Client: The target is a bacterial DNA polymerase beta domain-containing protein, with this sequence: MNEFGLSNTVMTKLETVFRRHPEVESVQIYGSRAMGSYREGSDIDLVLKGDISIHQLSDIIDEIDELLLPYMFDISVYDHIENTGLLEHIHRVGKQFLPTEHTSSISANH

The starting minibinder is: PTFKSAHEAARYFRRSMLEYVDQGMDPREAFRRVMRRVEARGDLSPAQKEYVRRALEFFLKPYLQ

In silico complex, binder last:
């Protein structure tokens, strides 16, 4: 189990999905799992950085859903967020969810 | 269509919502329209309708506020 309460198997399956989507430059986790206040049934709150269309987001959600993981995923595209309270929360507690420094499809240079 | 699970229903209605948005509908109106269709389903339980509602809200969260 990692610091977010997710197994290496879960993390590997999620990484495989995101690797197929080079438009995703980085993935951050926020919410209770990022703050360490989660319960076993807590949602997985992810924000994706990159030039990602709503249709690409929908495809990513479909692919994650096909993994049949026992979690509900709340996935947003960072650049589409208008809610300032959510942006403040992500900036305050957001953590890198997947490795970004070794692959061009997940790499983030900000 | 008939759904085998709340997951199938959520996928179906997410795609319906995207079709409205692609036609130029405001995302909040698209959400309301799709949710009226979800609530009208006799083959979904209240719990399944709630699951679908949450899934659609998560999907459009940046656009619904």
């Amino acid at each position: 189990m990692n610091e977010f309460g997710l197994s290496n198997t879960v993390m590997t399956k999620l990484e495989t999905v995101f690797r197929r989507h080079p438009e995703v430059e980085s993935v951050q986790i926020y919410g209770s799992r990022a703050m360490g206040s989660y319960r076993e049934g807590s949602d997985i709150d992810l924000v994706l950085k990159g030039d990602i269309s709503i249709h690409q987001l929908s495809d990513i959600i479909d692919e994650i859903d096909e993994l049949l993981l026992p979690y509900m995923f709340d996935i947003s595209v960072y650049d589409h967020i208008e809610n300032t309270g959510l942006l403040e929360h992500i900036h305050r507690v957001g953590k890198q969810f997947l490795p970004t420094e070794h692959t061009s499809s997940i790499s983030a240079n900000h | 269509p008939t759904f085998k699970s709340a997951h199938e229903a959520a996928r179906y209605f997410r795609r319906s919502m995207l079709e409205y948005v692609d036609q130029g509908m405001d995302p909040r109106e698209a959400f309301r329209r799709v949710m009226r269709r979800v609530e009208a389903r006799g083959d979904l339980s209240p719990a399944q309708k709630e699951y679908v509602r949450r899934a659609l809200e998560f999907f459009l969260k940046p656009y619904l506020q």

Consultant: All the structures and effects discussed here come from a prediction model, and real binding may differ.

Client: What happens with H7L and V21M, both in the binder's first helix?

Consultant: The variant is a far better predicted binder and becomes the template, the design that later edits build on. L7 rests against the target's D65, as H7 did. M21 just reaches the target's I54, where V21 had no lasting contact. Further away, the binder's P62 gains a backbone hydrogen bond with the target's E82. The longer methionine may extend the nonpolar interface, but the edits come together, so neither can take the credit.

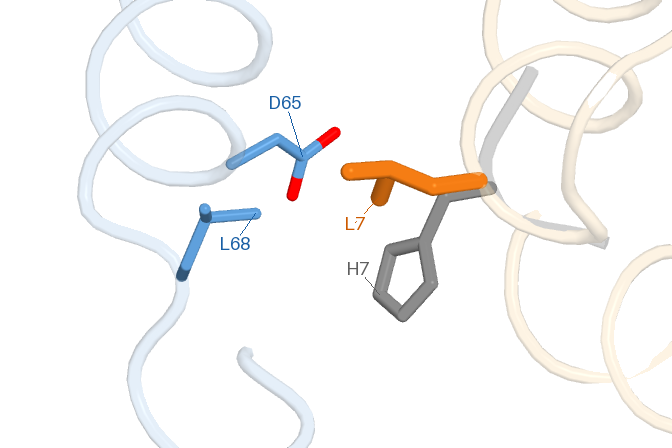
H7L beside the target's D65 and L68, with the old side chain gray, the new one orange and target residues blue. Each close-up shows one of several predicted models, with close polar atoms joined by dashes; the text follows the consensus of the predictions, so the two can differ.

Client: And R11L, one turn along that helix?

Consultant: That gives a far poorer predicted binder. R11 lies against the target's D62, hydrogen-bonds to its backbone, and forms salt bridges with both D62 and E66. With leucine, no reliable complex emerges. This acidic patch probably needs the positive charge and hydrogen-bond donors that leucine lacks.

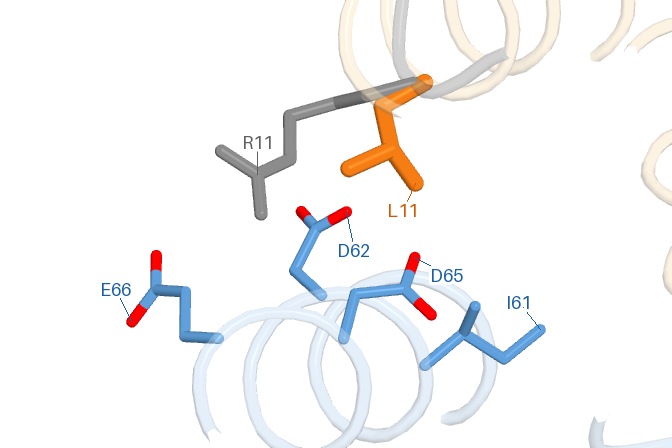
R11L overlaid on the template's pose, near the target's I61, D62, D65 and E66.

Client: What about L56G, in the third helix?

Consultant: It is a better predicted binder, so G56 joins the template. Neither residue touches the target consistently, and the contacts don't explain the gain. Glycine usually destabilizes helices, so I wouldn't make this a general rule.

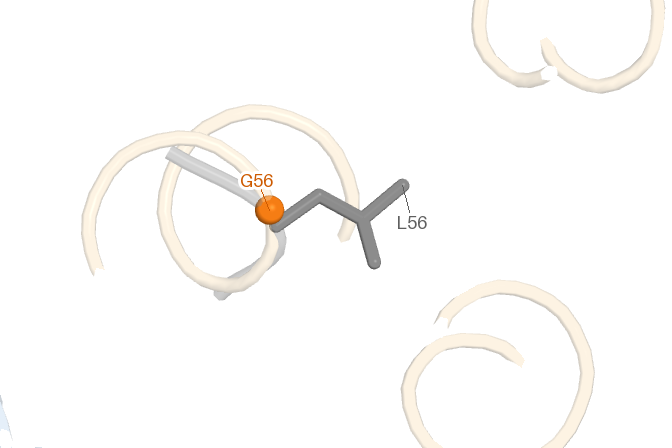
L56G, with no target residue near enough to show.

Client: How do R15Y and L18D fare together?

Consultant: They make a much poorer predicted binder, and the template stands. R15 forms another salt bridge to the target's D62, while L18 sits against the target's I54 and H55. The variant has no dependable placement. Tyrosine removes a favorable charge, and aspartate puts a negative one beside a nonpolar side chain; either could be responsible.

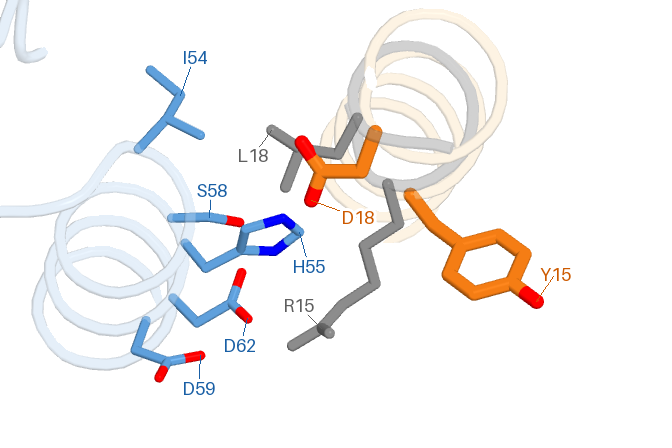
R15Y and L18D overlaid on the template's pose, with the target's I54, H55, S58, D59 and D62.

Client: Does A9G, in the first helix, change anything?

Consultant: It is about as good a predicted binder as the template, and isn't kept. Position 9 stays clear of the target either way. Other contacts shift: the binder's R11 loses its salt bridge to the target's E66, its F59 leaves the target's L57, and its R14 trades a backbone hydrogen bond for packing at the target's S58. Those particular contacts seem to have some slack.

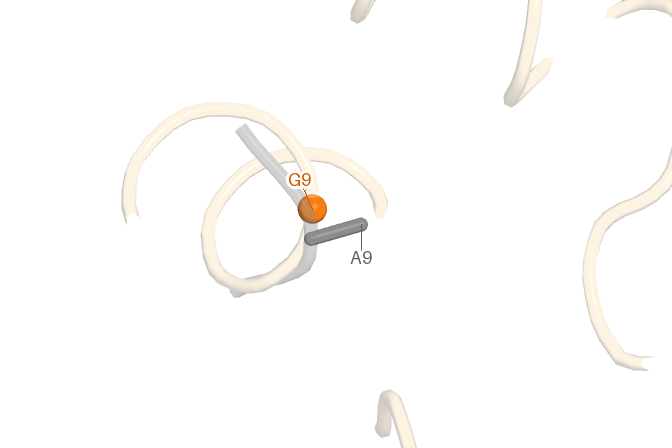
A9G, with no target residue within drawing range.

Client: Suppose the third helix gets F58D and Y63I.

Consultant: The result is a far poorer predicted binder. The binder's F58 spreads across the target's D43, M72, F73 and D74, while Y63 lightly brushes the target's I54, H80 and E82. Without those rings, the model cannot settle on a complex. An aspartate near the target's aspartates would plausibly be repelled, but the loss of tyrosine may matter too.

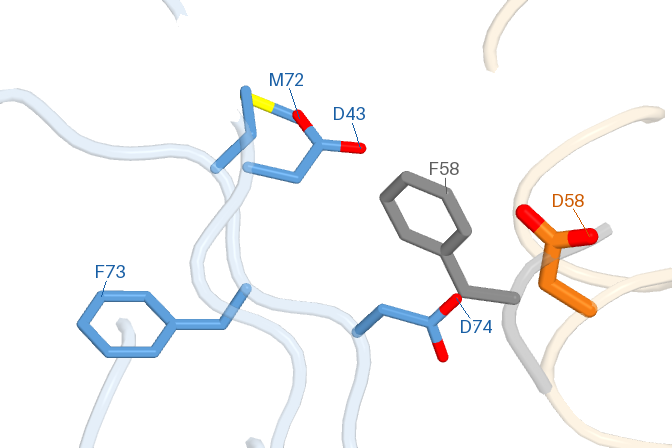
F58D with the target's D43, M72, F73 and D74.

Client: What about R14Q in the first helix, paired with Y63K?

Consultant: This too is a much poorer predicted binder. R14 hydrogen-bonds to the target's S58, including its backbone, lies along I61 and forms a salt bridge with D62. The variant's placement is uncertain. Glutamine can donate hydrogen bonds but is shorter and uncharged, and lysine replaces a flat ring with a flexible, charged chain. Their effects can't be separated here.

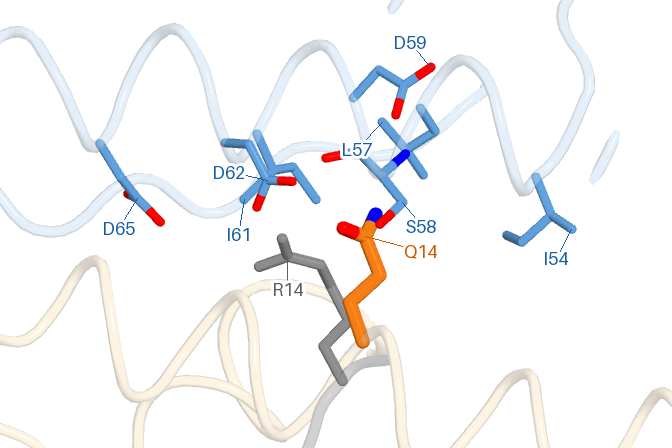
R14Q overlaid on the template's pose, among the target's I54, L57, S58, D59, I61, D62 and D65.

Client: And P62R with Y63N, near the end of the third helix?

Consultant: The pair yields a far poorer predicted binder. The binder's P62 nestles against the target's H80 and I81, with backbone hydrogen bonds to E82 and N83. R62 instead hydrogen-bonds to the target's Y30 and touches L86. N63 lies against the target's I54, L57 and S76 and bonds to the backbone of V77. Meanwhile the binder's L64 reaches the target's I54, but its R54 loses the target's D43 and M72, and its F58 also leaves D43. The helix appears to sit differently, and the new contacts apparently don't repay the lost ones.

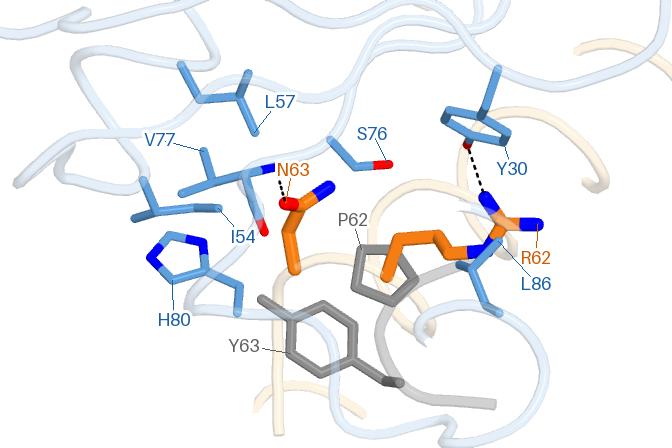
P62R and Y63N with the target's Y30, I54, L57, S76, V77, H80 and L86.

Client: What does V34A do in the second helix?

Consultant: It leaves the design neither a better nor a poorer predicted binder, so the template keeps valine. Neither side chain has a lasting target contact. The binder's R14 gains packing against the target's S58, and its Q65 bonds to the backbone of the target's E82, without evident benefit.

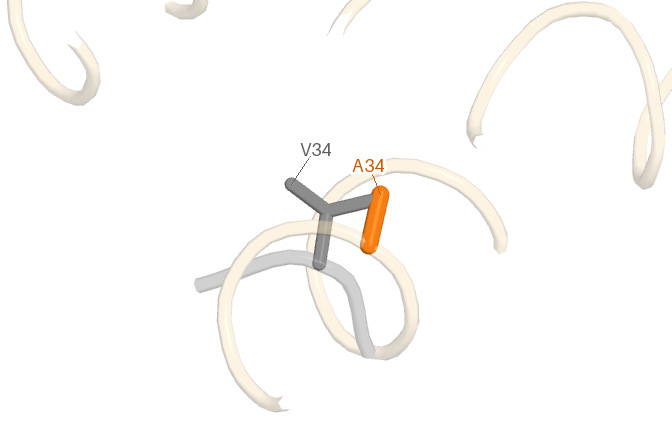
V34A, with no target residue close enough to appear.

Client: How about R14V together with A55L in the third helix?

Consultant: That variant is a far poorer predicted binder, with no trustworthy pose. Valine cannot reproduce R14's polar bonds to the target's S58 and D62. A55 only grazes the target's M72, and leucine could crowd that spot. Either edit might do the damage.

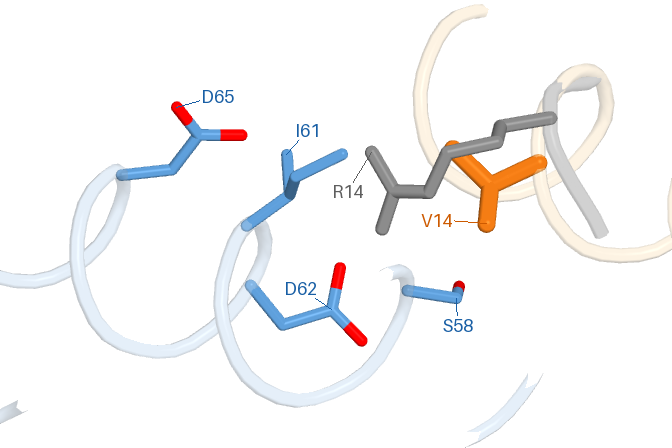
R14V overlaid on the template's pose, beside the target's S58, I61, D62 and D65.

Client: And R14H with K61R, also in the third helix?

Consultant: Again, a much poorer predicted binder. The binder's K61 forms a salt bridge with the target's D74 and packs against it and L86; the variant finds no convincing position. Arginine preserves the charge at 61, whereas histidine at 14 is shorter and mostly neutral. I suspect R14H, though this pair alone can't show that.

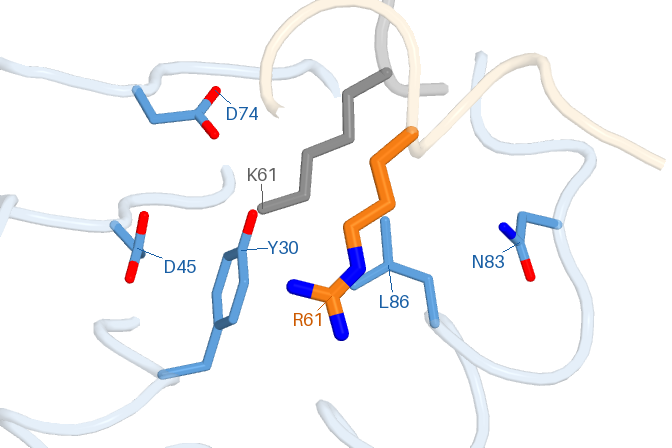
K61R with the target's Y30, D45, D74, N83 and L86.

Client: What if K61R comes with nearby L64Q instead?

Consultant: Then it is a comparable predicted binder to the template, which stays unchanged. R61 keeps the salt bridge to the target's D74 and the contact with L86. Q64 keeps L64's hydrogen bond to the target's N83, made through the binder's backbone and so needing no particular side chain. Arginine looks acceptable at 61, which points to R14H in the previous variant.

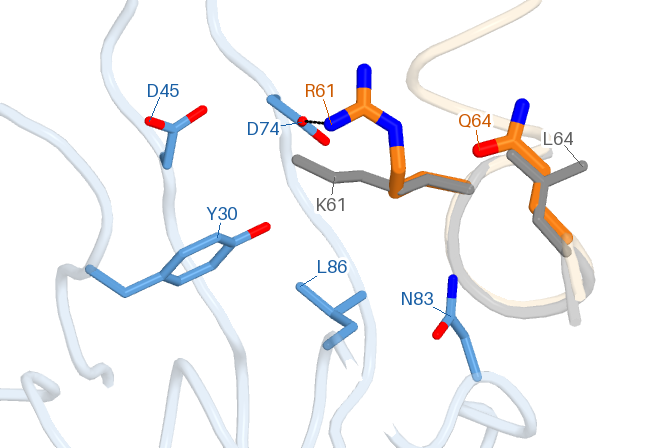
K61R and L64Q with the target's Y30, D45, D74, N83 and L86.

Client: What about the binder's loop edit D43N, combined with P62R?

Consultant: A far poorer predicted binder results, and its pose is unreliable. The binder's D43 has no regular target contact, while its P62 fits against the target's H80 and I81. Both variants with R62 fare badly, suggesting that the compact proline ring suits this spot, although P62R never appears alone.

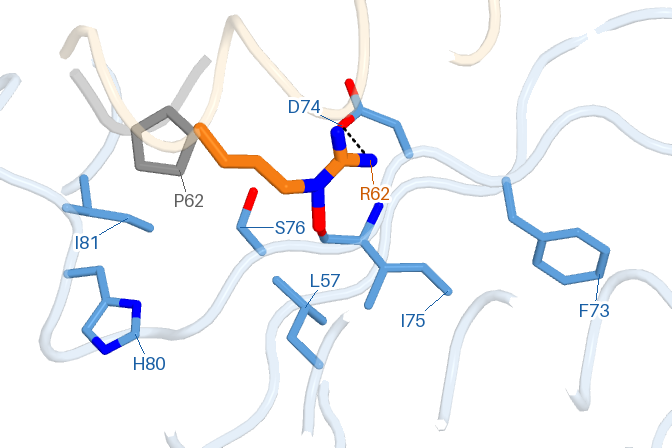
P62R with the target's L57, F73, D74, I75, S76, H80 and I81.

Client: And S45T, in that same loop?

Consultant: It is an essentially unchanged predicted binder and isn't adopted. Neither serine nor threonine engages the target, so the extra methyl group probably has little to affect.

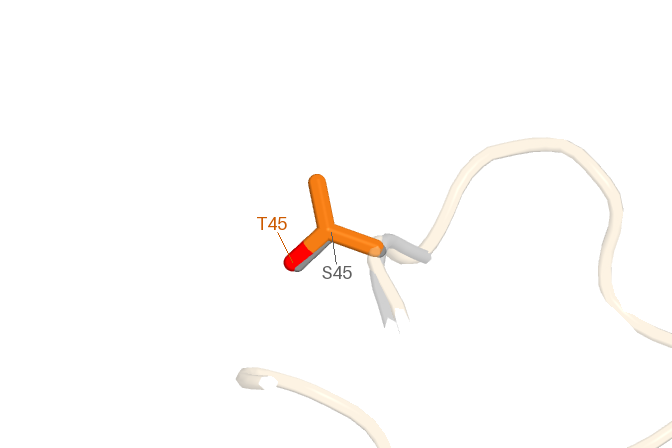
S45T, with no target residue nearby to draw.

Client: How does R54M do, in the third helix?

Consultant: It makes a better predicted binder and enters the template. The binder's R54 forms a salt bridge with the target's D43 and leans on M72; M54 keeps only the contact with M72. Elsewhere, the binder's F59 gains packing against the target's S58, and its Y63 a hydrogen bond to H80. Its K61 leaves the target's L86, and its P62 loses the backbone bonds to E82 and N83. A flexible, nonpolar side chain may suit the target's methionine better, or the gain may come from the helix resettling. Either way, this salt bridge looks dispensable.

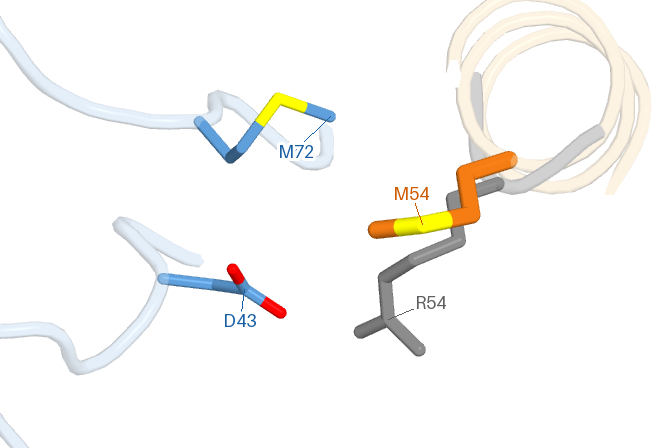
R54M with the target's D43 and M72.

Client: What about R14L on its own?

Consultant: It is a far poorer predicted binder, with no credible complex. Leucine might still meet the target's I61, but it cannot supply arginine's hydrogen bonds to S58 or its salt bridge to D62. This edit isolates position 14, and agrees with the variants carrying glutamine, valine and histidine there. The site seems to need reach and positive charge together.

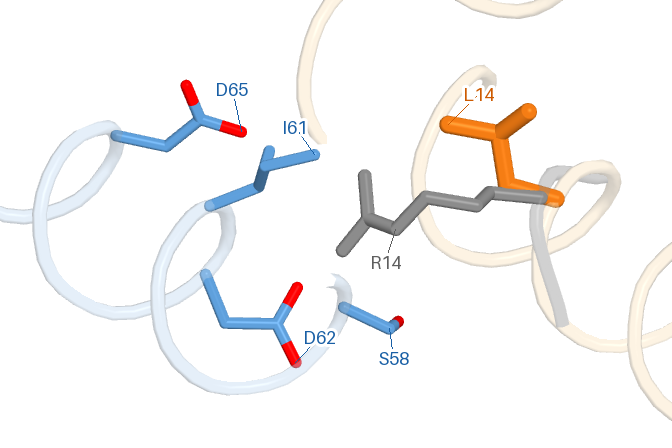
R14L overlaid on the template's pose, facing the target's S58, I61, D62 and D65.

Client: And Y63L alone?

Consultant: That also produces a much poorer predicted binder. In this template, Y63 packs against the target's I54 and H80 and hydrogen-bonds to H80. With leucine, the placement becomes doubtful. Nonpolar bulk apparently isn't enough; the ring, its hydroxyl or both seem needed. That fits the paired variants with isoleucine, lysine and asparagine, even though tyrosine's contacts were light in their template.

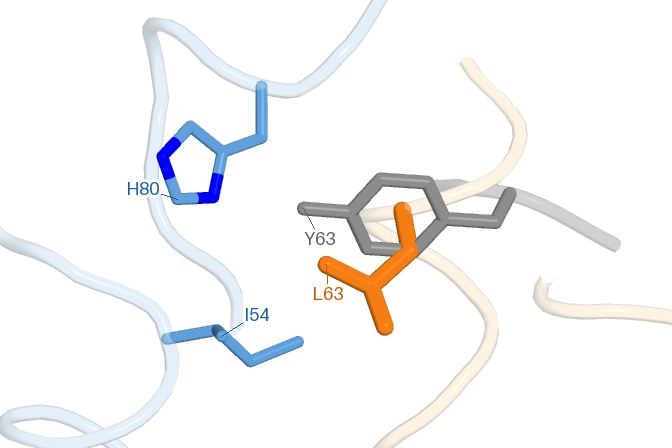
Y63L overlaid on the template's pose, with the target's I54 and H80.

Client: What does K4R do, in the loop before the first helix?

Consultant: The variant is a similar predicted binder to the template, so lysine stays. K4 has no persistent target contact, and R4 only skims the target's L68. The charge is the same, and so faint a contact probably adds little.

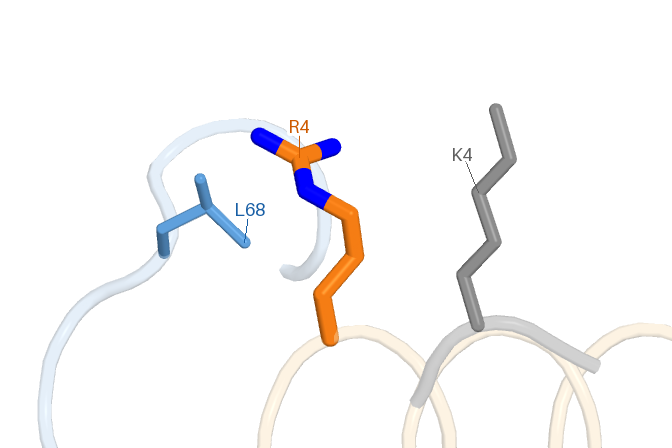
K4R near the target's L68, with the earlier binder overlaid on the new pose.

Client: Which design comes out best overall?

Consultant: The template carrying H7L, V21M, R54M and L56G. It is a far better predicted binder than the starting design, and its modelled interface is confident. Its sequence is: PTFKSALEAARYFRRSMLEYMDQGMDPREAFRRVMRRVEARGDLSPAQKEYVRMAGEFFLKPYLQ

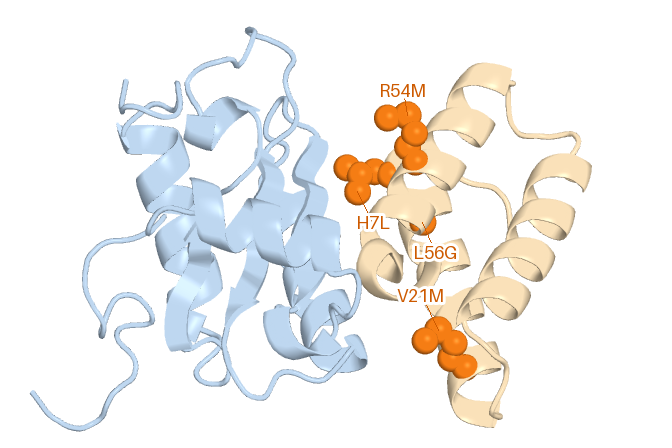
The final complex, with the target pale blue, the binder pale orange and side chains that differ from the start as orange spheres.

Client: So what does this target want from a binder?

Consultant: On the binder's first helix, the predictions favor arginines at 11, 14 and 15 around the target's D62, with R11 also reaching E66 and R14 bonding to S58. Single edits support R11 and R14, while R15 changes only in a pair. Alongside them, L7 meets the target's D65, L18 covers I54 and H55, and the unedited D22 hydrogen-bonds to H55. M21 is favored in combination with L7.

On the third helix, they favor mostly nonpolar and aromatic side chains. The binder's Y51, M54 and F58 gather on the target's M72, and its F59 covers the target's I54, L57, S58 and I61, though Y51 and F59 are never varied. Binder position 61 takes lysine or arginine opposite the target's D74. Proline at 62 and tyrosine at 63 suit the surface around the target's H80, with the firmer evidence for tyrosine.

The predictions argue against replacing the binder's R11 or R14 with neutral residues, or giving up Y63. Less certainly, since these edits come in pairs, they disfavor aspartate at binder positions 18 and 58 and arginine at 62. Small changes away from the interface mostly make little difference, and the gain from G56 remains unexplained.